# Nanobody substitutions at a helical surface of a plant ING protein

The binder covers a helical surface where leucines lie among charged and polar side chains. This surface belongs to an Inhibitor of growth protein N-terminal histone-binding domain-containing protein from Mesangiospermae, and the binder is a 117-residue nanobody.

Target sequence: MGFLEDFQASVESLPSMLHRNYSLMRELDKSLQGVQLENEQRCQQEIEDIKHGLESGSITYDPAKLKFSEEAIEEQKHCVRIADEKVALATQTYDLVDAHIQQLDQFLRKLEEIRQEKEAAAAVAAGTVAPAAATPAASAGVSTADATPKTGRSGERGRGGRKKYVLHLE

Starting nanobody: QLQLVESGGGLVQAGGSLRLSCTASGSSYAMGWFRQGPGKEREFVAVIYIISGATYYVDSVKGRFTISRDNAKNTLYLQMNSLKSEDTAVYYCAAFGVRGGVTSRYWGKGTRVTVSS

The two are predicted to dock like this:
């Protein structure tokens, strides 16, 4: 009835949603790389300043003064926080793709049910099997997406565990 | 570019509460609050990361201030409870993103909070 249109809309939305998430990942990467570079330069300069002071005698060896500045430490915290946000975005993107794959599985299962019902109806019309008394659905063959009664499948459709999907990020 | 508009500042007695708001005109990966008290440097107060919802606070406000965001309205909030006189400052909304590369930071004009004893 509307399940094909609903599925088609879902599939068509996925590329733009993925593009948006990958664009955010690139912005996070740029920010992380920039802060890392600035922090590496700051830390190297602080090391050189200490070495120069020790060699010239302007400072004395003091383990309490062998710390990086608060600015360097805050930059490291900022890097960690950006990295954590990248993980969150990757997880969100994985869940998005997984949800769409589950919708695809449901759609394909429904299409197979419809096909089997149409094959059973065609066999009845050709006189191979006596008509089922309770279904006035003979005209459904011109309508796609029509929900028709199921006819016998042996056994239940078995699916082993859920699929896991690996999300590739750029 | 990105524009930030703060509101909600005012005069309040010690122990009282205020809620600051900041409406953003664009997107960022994180938003936060900074403040500058009389004769002091601007200091970090709180930040929220948009995708994870992770929040971080300066130690002096932990347990008293809560940062939150309404993603649909693109509005950042700071709920300030148990206010102290040392919380008196101009509070600035900040956004971190998106274009312009490393450490792009956008500032609002600030909203004044005065805590009287």
């Amino acid at each position: 009835m509307g399940f094909l249109e609903d599925f088609q809309a879902s599939v068509e939305s996925l590329p733009s949603m993925l593009h948006r998430n990958y664009s955010l990942m690139r912005e996070l990467d740029k920010s992380l790389q920039g802060v890392q570079l600035e922090n590496e330069q700051r830390c190297q300069q602080e090391i050189e300043d200490i070495k120069h002071g020790l060699e010239s005698g302007s400072i004395t060896y003091d383990p309490a003064k062998l710390k990086f500045s608060e600015e360097a430490i805050e930059e490291q915290k900022h890097c960690v926080r950006i990295a954590d946000e990248k993980v969150a975005l990757a997880t969100q993107t994985y869940d998005l793709v997984d949800a769409h794959i589950q919708q695809l599985d449901q759609f394909l299962r429904k299409l197979e049910e419809i096909r089997q019902e149409k094959e059973a109806a065609a066999a009845v019309a050709a006189g191979t099997v006596a008509p089922a008394a309770a279904t006035p659905a003979a005209s459904a063959g011109v309508s796609t997406a029509d929900a028709t009664p199921k006819t016998g499948r042996s056994g239940e459709r078995g699916r082993g565990g859920r699929k896991k999907y690996v999300l590739h990020l750029e | 570019q990105l524009q930030l508009v703060e509101s909600g500042g005012g005069l309040v007695q010690a122990g009282g509460s205020l809620r600051l708001s900041c409406t953003a005109s664009g997107s960022s990966y994180a938003m936060g609050w900074f403040r500058q008290g009389p004769g002091k440097e601007r200091e970090f107060v709180a930040v929220i990361y948009i995708i994870s919802g992770a929040t971080y606070y300066v130690d002096s406000v932990k347990g008293r201030f809560t940062i939150s965001r309404d993603n649909a309205k693109n509005t950042l909030y700071l709920q300030m409870n148990s206010l102290k006189s040392e919380d008196t400052a101009v509070y600035y909304c900040a956004a971190f993103g998106v274009r312009g590369g490393v450490t792009s930071r956008y500032w609002g004009k600030g909203t004044r909070v005065t805590v009287s004893s």

Numbering is sequential along each chain and follows no antibody scheme. All structures are computed, and every change in binding comes from a model's assessment of the interface, with nothing measured.

At the start, binder I51 rests against target L24, E85, A88 and L89, while binder I50, I51 and S52 hydrogen-bond to E85. Binder Y49 and Y56 meet target R81, and binder Y29 lies against target L28 and S31. Each mutant is built from, and compared with, the incumbent, the best design so far. All substitutions are in the binder.

## Y56H/G97A/V102R

Does Y56H/G97A/V102R confer improved recognition of the target?

Prediction: Yes, recognition improves, and this mutant becomes the incumbent. H56 keeps the tyrosine's contact with target R81, A97 grazes target E27, and R102 gives up the valine's contact with target G34. Elsewhere, binder Y49 reaches target H78, while binder V98 gains a backbone hydrogen bond to target E27 and packing against K30. The loop around V98 may be better seated, but no single substitution can take the credit.

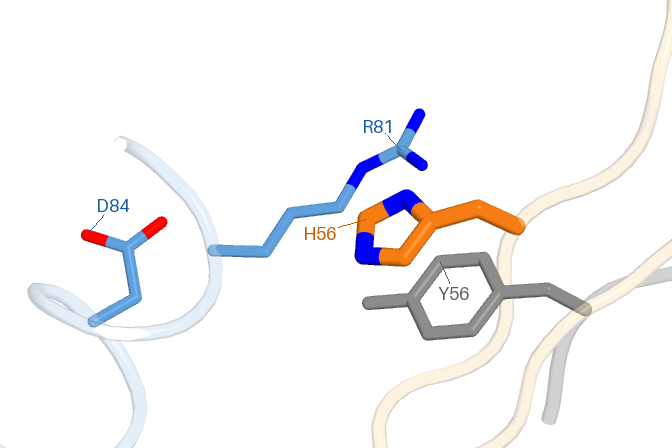
Y56H near target R81 and D84, with the old side chain gray, the new one orange and target residues blue. The close-ups each come from a single predicted structure, whose polar contacts are dashed; the text counts only contacts that most of the models share.

## I51N/G101D

Would I51N/G101D tighten or loosen the grip on the target?

Prediction: Loosen it greatly, leaving no reliable pose. In the incumbent, I51 packs against target E85 and L89, with backbone hydrogen bonds to E85 and Q92, whereas G101 only brushes target K30. A polar asparagine probably suits the leucine poorly, though the aspartate may also contribute.

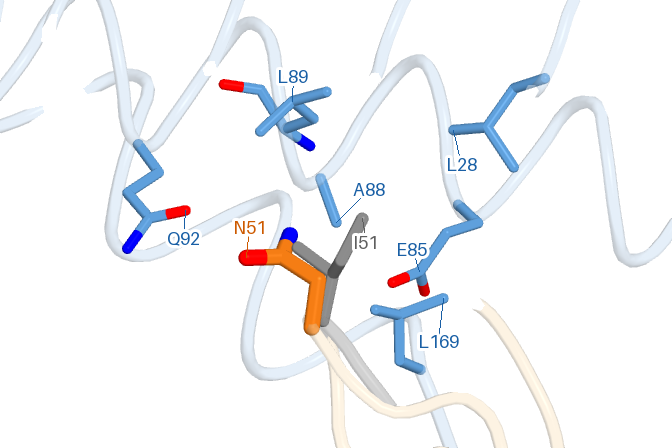
I51N among target L28, E85, A88, L89 and Q92.

## I51F

Would I51F be a gain or a loss for binding?

Prediction: A large loss, and the model cannot place the binder with confidence. Phenylalanine is hydrophobic too, so the site beside target E85 and L89 seems to select for shape, perhaps having too little room for a ring.

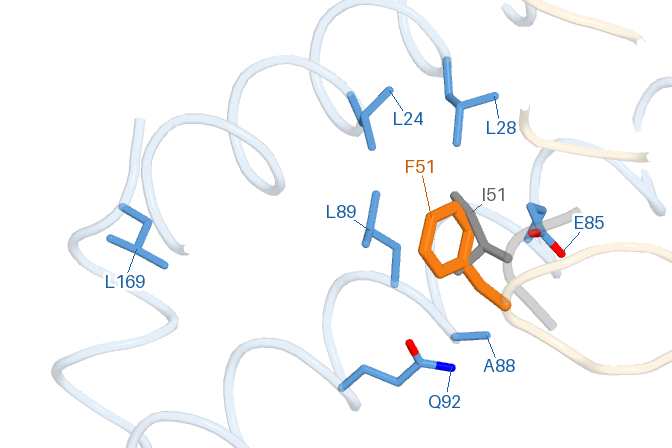
I51F among target L24, L28, E85, A88 and L89.

## I50R/A97N

Suppose I50R/A97N were present. Would the nanobody become a poorer binder?

Prediction: Yes, a far poorer one, with an uncertain pose. I50 and A97 only skim target E85 and E27, respectively, so their contacts do not explain the loss. Offering an arginine near a glutamate evidently does not guarantee a gain.

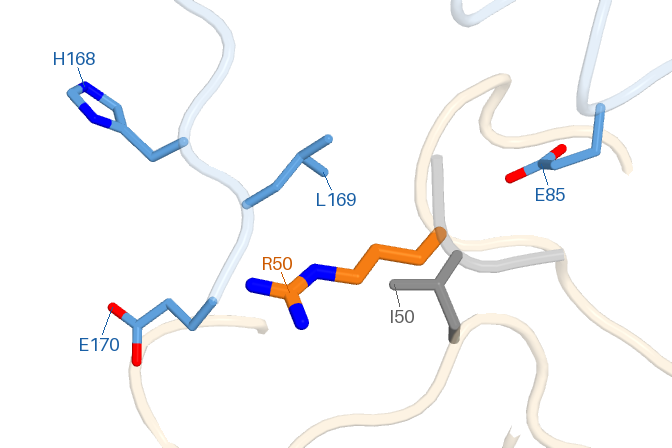
I50R near target E85, H168, L169 and E170.

## Y49N/R99Y

Is binding preserved in the Y49N/R99Y mutant?

Prediction: No, it is sharply reduced, and no dependable complex emerges. Y49 hydrogen-bonds to target H78 and lies against H78, R81 and E85, while R99 hardly reaches target E27. Losing the broad ring is the likelier cause, although this pair cannot separate the effects.

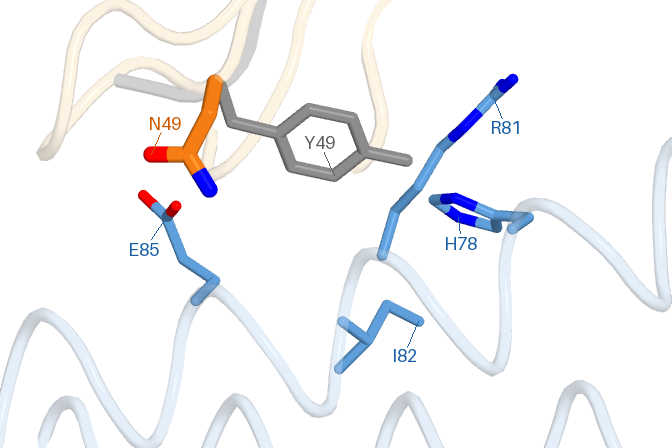
Y49N, overlaid on the incumbent's pose, with target H78, R81, I82 and E85.

## R105S

Does R105S improve recognition of the target?

Prediction: No, recognition worsens greatly, and the binder's placement becomes doubtful. R105 has no steady target contact, so the interface offers no direct explanation. The arginine might instead support the conformation of its own loop.

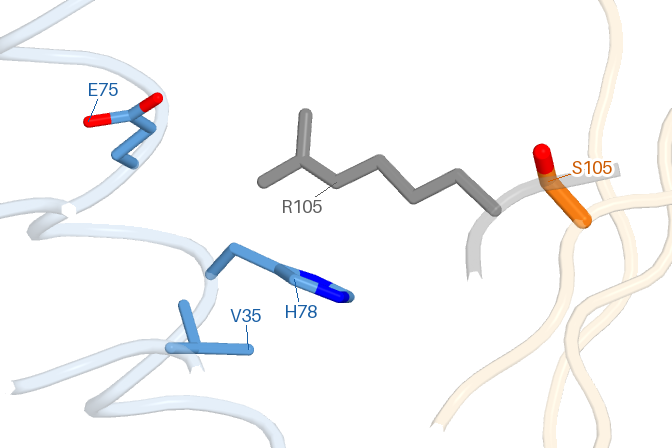
R105S with target V35, E75 and H78.

## Y29F/Y49L

Would Y29F/Y49L tighten or loosen the grip?

Prediction: Loosen it severely, with no trustworthy pose. Y29 hydrogen-bonds to target S31 and H78 and also rests against L28 and I82. Phenylalanine keeps that ring without its hydroxyl, while leucine at 49 has neither. Both side chains thus lose the means to hydrogen-bond to target H78, which may underlie the result.

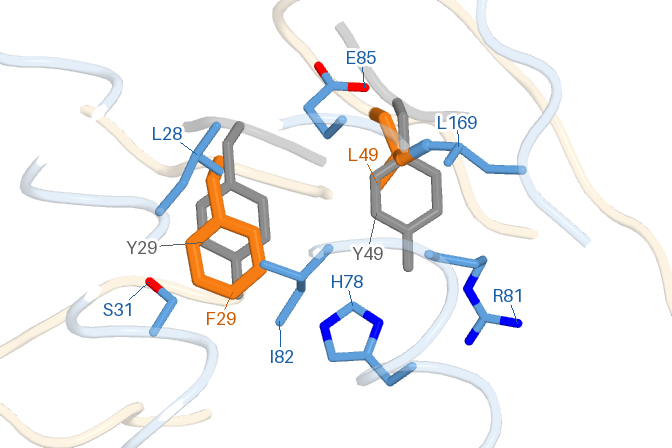
Y29F/Y49L with target L28, S31, H78, R81, I82 and E85.

## G101N

Would G101N be a gain or a loss for binding?

Prediction: A gain, and the substitution is carried forward. Like the glycine, N101 only brushes target K30. Binder E43 now sits near target E70, a normally unfavorable pairing of like charges, so the contacts leave the improvement unexplained.

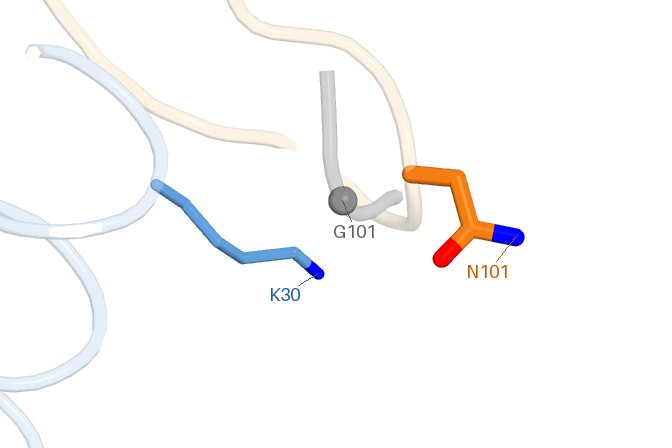
G101N beside target K30.

## S28I

Suppose S28I were present. Would the nanobody bind more poorly?

Prediction: Yes, far more poorly. S28 has no lasting contact, and I28 merely grazes target H168. The binder shifts, separating its F44 from target E74 and its E43 from target E70. The bulkier side chain may disturb docking by more than the eased charge repulsion can repay.

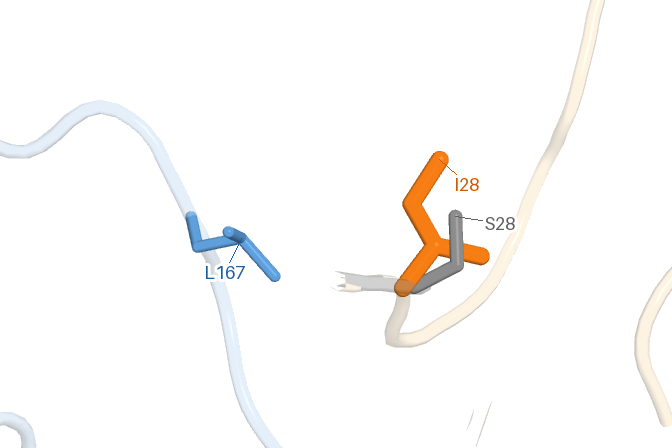
S28I with target L167.

## Y49V

Is binding preserved in the Y49V mutant?

Prediction: No, it falls steeply, and the pose is unresolved. This substitution isolates position 49. Valine cannot supply the tyrosine's hydrogen bond to target H78 and is probably too short to span H78, R81 and E85.

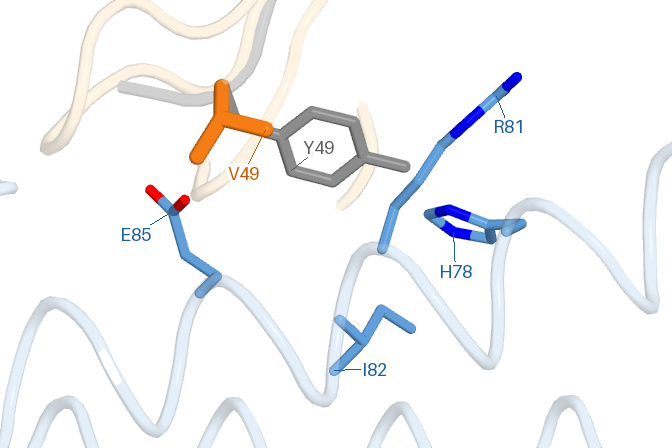
Y49V, overlaid on the incumbent's pose, with target H78, R81, I82 and E85.

## Y49S/I50T/I51P

Does Y49S/I50T/I51P confer improved recognition?

Prediction: No, recognition is far worse, with no convincing pose. In the incumbent, I50 and I51 both make backbone hydrogen bonds to target E85, and I51 nestles against target A88 and L89. Proline lacks a backbone hydrogen to donate, threonine reduces hydrophobic surface, and serine removes the ring at 49. Any of these could contribute.

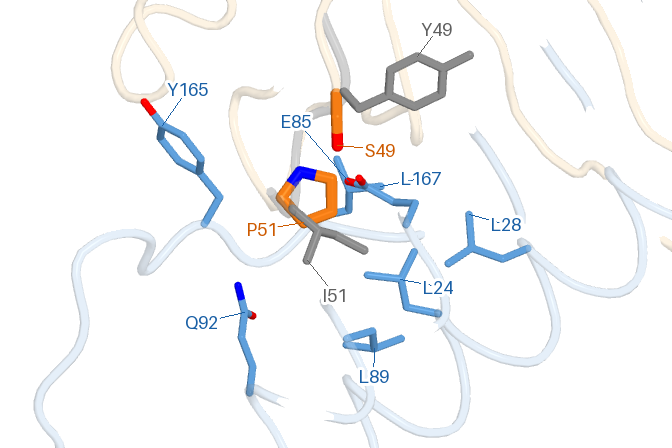
I51P and Y49S, overlaid on the incumbent's pose, with target L24, L28, E85, L89 and Q92.

## I50H/H56Y

Would I50H/H56Y tighten or loosen the grip?

Prediction: Tighten it, making this mutant the incumbent. The restored Y56 lies against target R81, as the histidine does. H50 retains only a glancing contact with target E85 in place of a backbone hydrogen bond, and binder I51 stops packing against E85. Binder E43 also moves away from target E70. Less repulsion or a broader ring against the arginine might help, but neither substitution is tested alone.

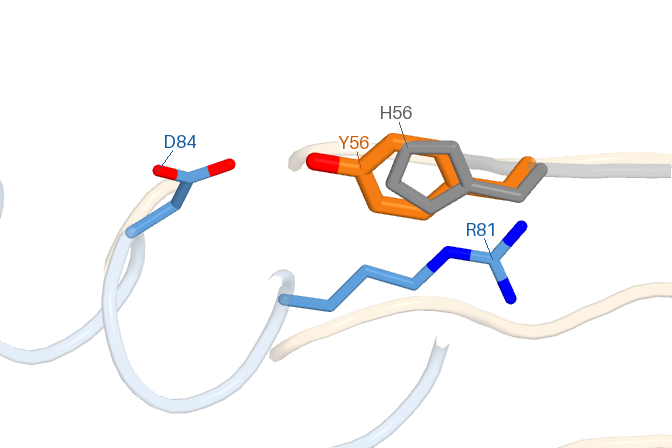
H56Y near target R81 and D84.

## Y49M/Y56W/A97H

Would Y49M/Y56W/A97H be a gain or a loss?

Prediction: A heavy loss, with no secure placement. Methionine removes the ring and hydroxyl that meet target H78, while tryptophan and histidine add bulk near target R81 and E27, respectively. The result fits the sensitivity of position 49 but says little about the other two positions.

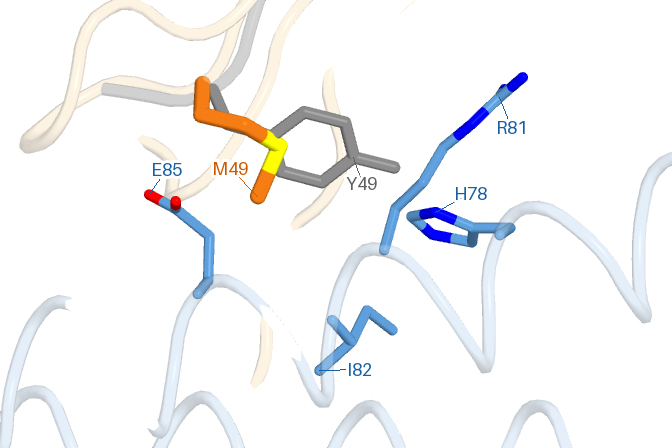
Y49M, overlaid on the incumbent's pose, with target H78, R81, I82 and E85.

## S52H

Suppose S52H were present. Would the nanobody become a poorer binder?

Prediction: Yes, a poorer one. S52 holds target E85 through both backbone and side-chain hydrogen bonds. H52 keeps a side-chain bond and adds contact with target A88, but loses the backbone bond. A small residue probably lets the loop approach the glutamate more closely.

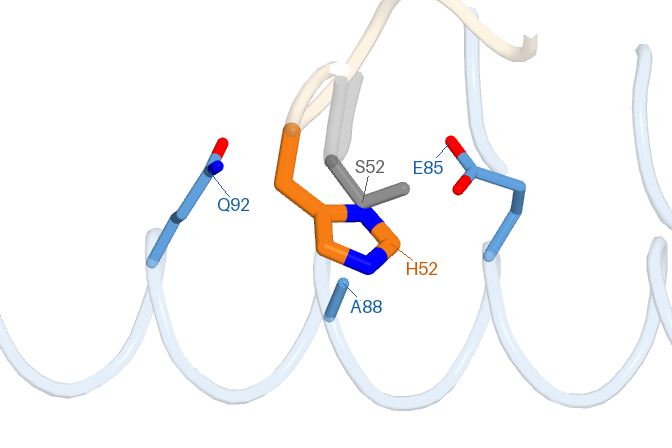
S52H with target E85, A88 and Q92.

## Y49K

Is binding preserved in the Y49K mutant?

Prediction: No, it is greatly reduced, and the model finds no reliable arrangement. Lysine could in principle pair with target E85, but it would also bring positive charge near target R81. Its flexible chain seems a poor replacement for a flat ring spanning those residues and H78.

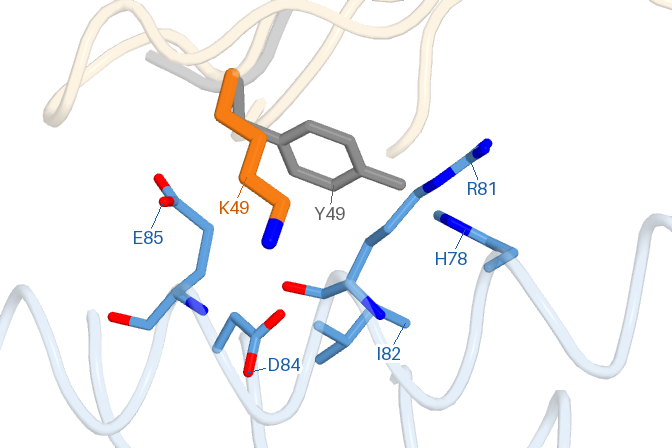
Y49K, overlaid on the incumbent's pose, with target H78, R81, D84 and E85.

## Y49L/F96T

Does Y49L/F96T improve recognition?

Prediction: No, recognition deteriorates sharply, leaving the pose in doubt. Y49 and F96 both press aromatic rings against target H78. Smaller side chains presumably leave that histidine poorly covered, although the share due to F96T is unknown.

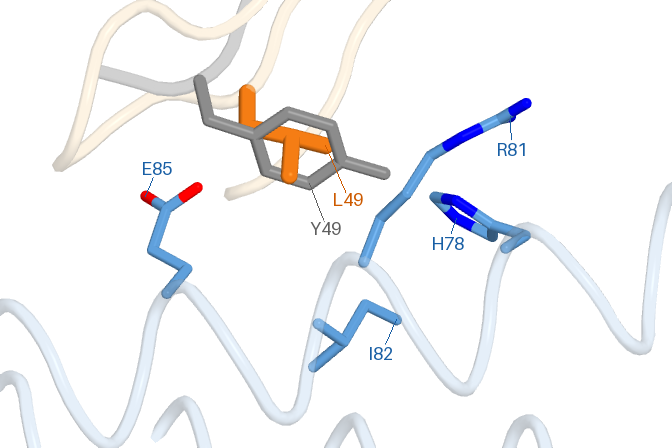
Y49L with target H78, R81, I82 and E85.

## Y29M

Would Y29M tighten or loosen the grip?

Prediction: Loosen it. Methionine keeps the hydrophobic contacts with target L28 and I82, but loses the tyrosine's packing against E27, S31 and H78 and its hydrogen bonds to the latter two. Binder V98 also loses its backbone bond to target E27. Hydrophobic character alone appears to satisfy only part of this site.

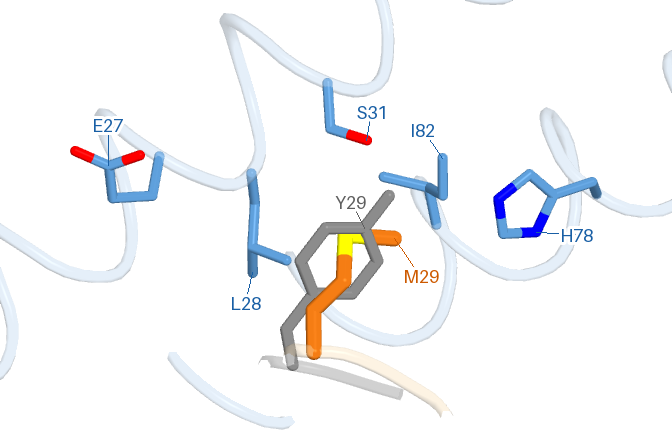
Y29M with target E27, L28, S31, H78 and I82.

## The best design and what the target favors

The best design carries I50H/G97A/G101N/V102R, with position 56 back to tyrosine. Its predicted binding is far better than that of the start, and its interface is modelled with moderate confidence.

Final nanobody: QLQLVESGGGLVQAGGSLRLSCTASGSSYAMGWFRQGPGKEREFVAVIYHISGATYYVDSVKGRFTISRDNAKNTLYLQMNSLKSEDTAVYYCAAFAVRGNRTSRYWGKGTRVTVSS

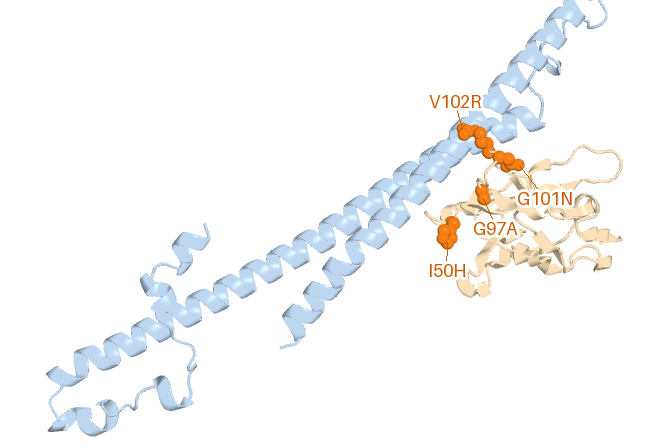
The whole final complex, with the target pale blue, the binder pale orange and side chains that differ from the start as orange spheres.

The predictions favor tyrosines at binder positions 29 and 49, where each combines broad packing with a hydrogen bond to target H78. They also favor a branched aliphatic isoleucine at 51 against target L89 and a small serine at 52, with the backbone of both available to target E85.

Around this core, binder F44, Y56 and F96 lay rings against target E74, R81 and H78, respectively, and binder V98 meets target E27, K30 and S31, though their individual contributions are untested. The retained substitutions all lie at positions with little direct contact in the final model.

The predictions disfavor nonaromatic replacements at 29 or 49, a ring at 51 and extra bulk at 52. They also favor keeping binder S28 and R105, so a position without steady target contact is not necessarily free to change.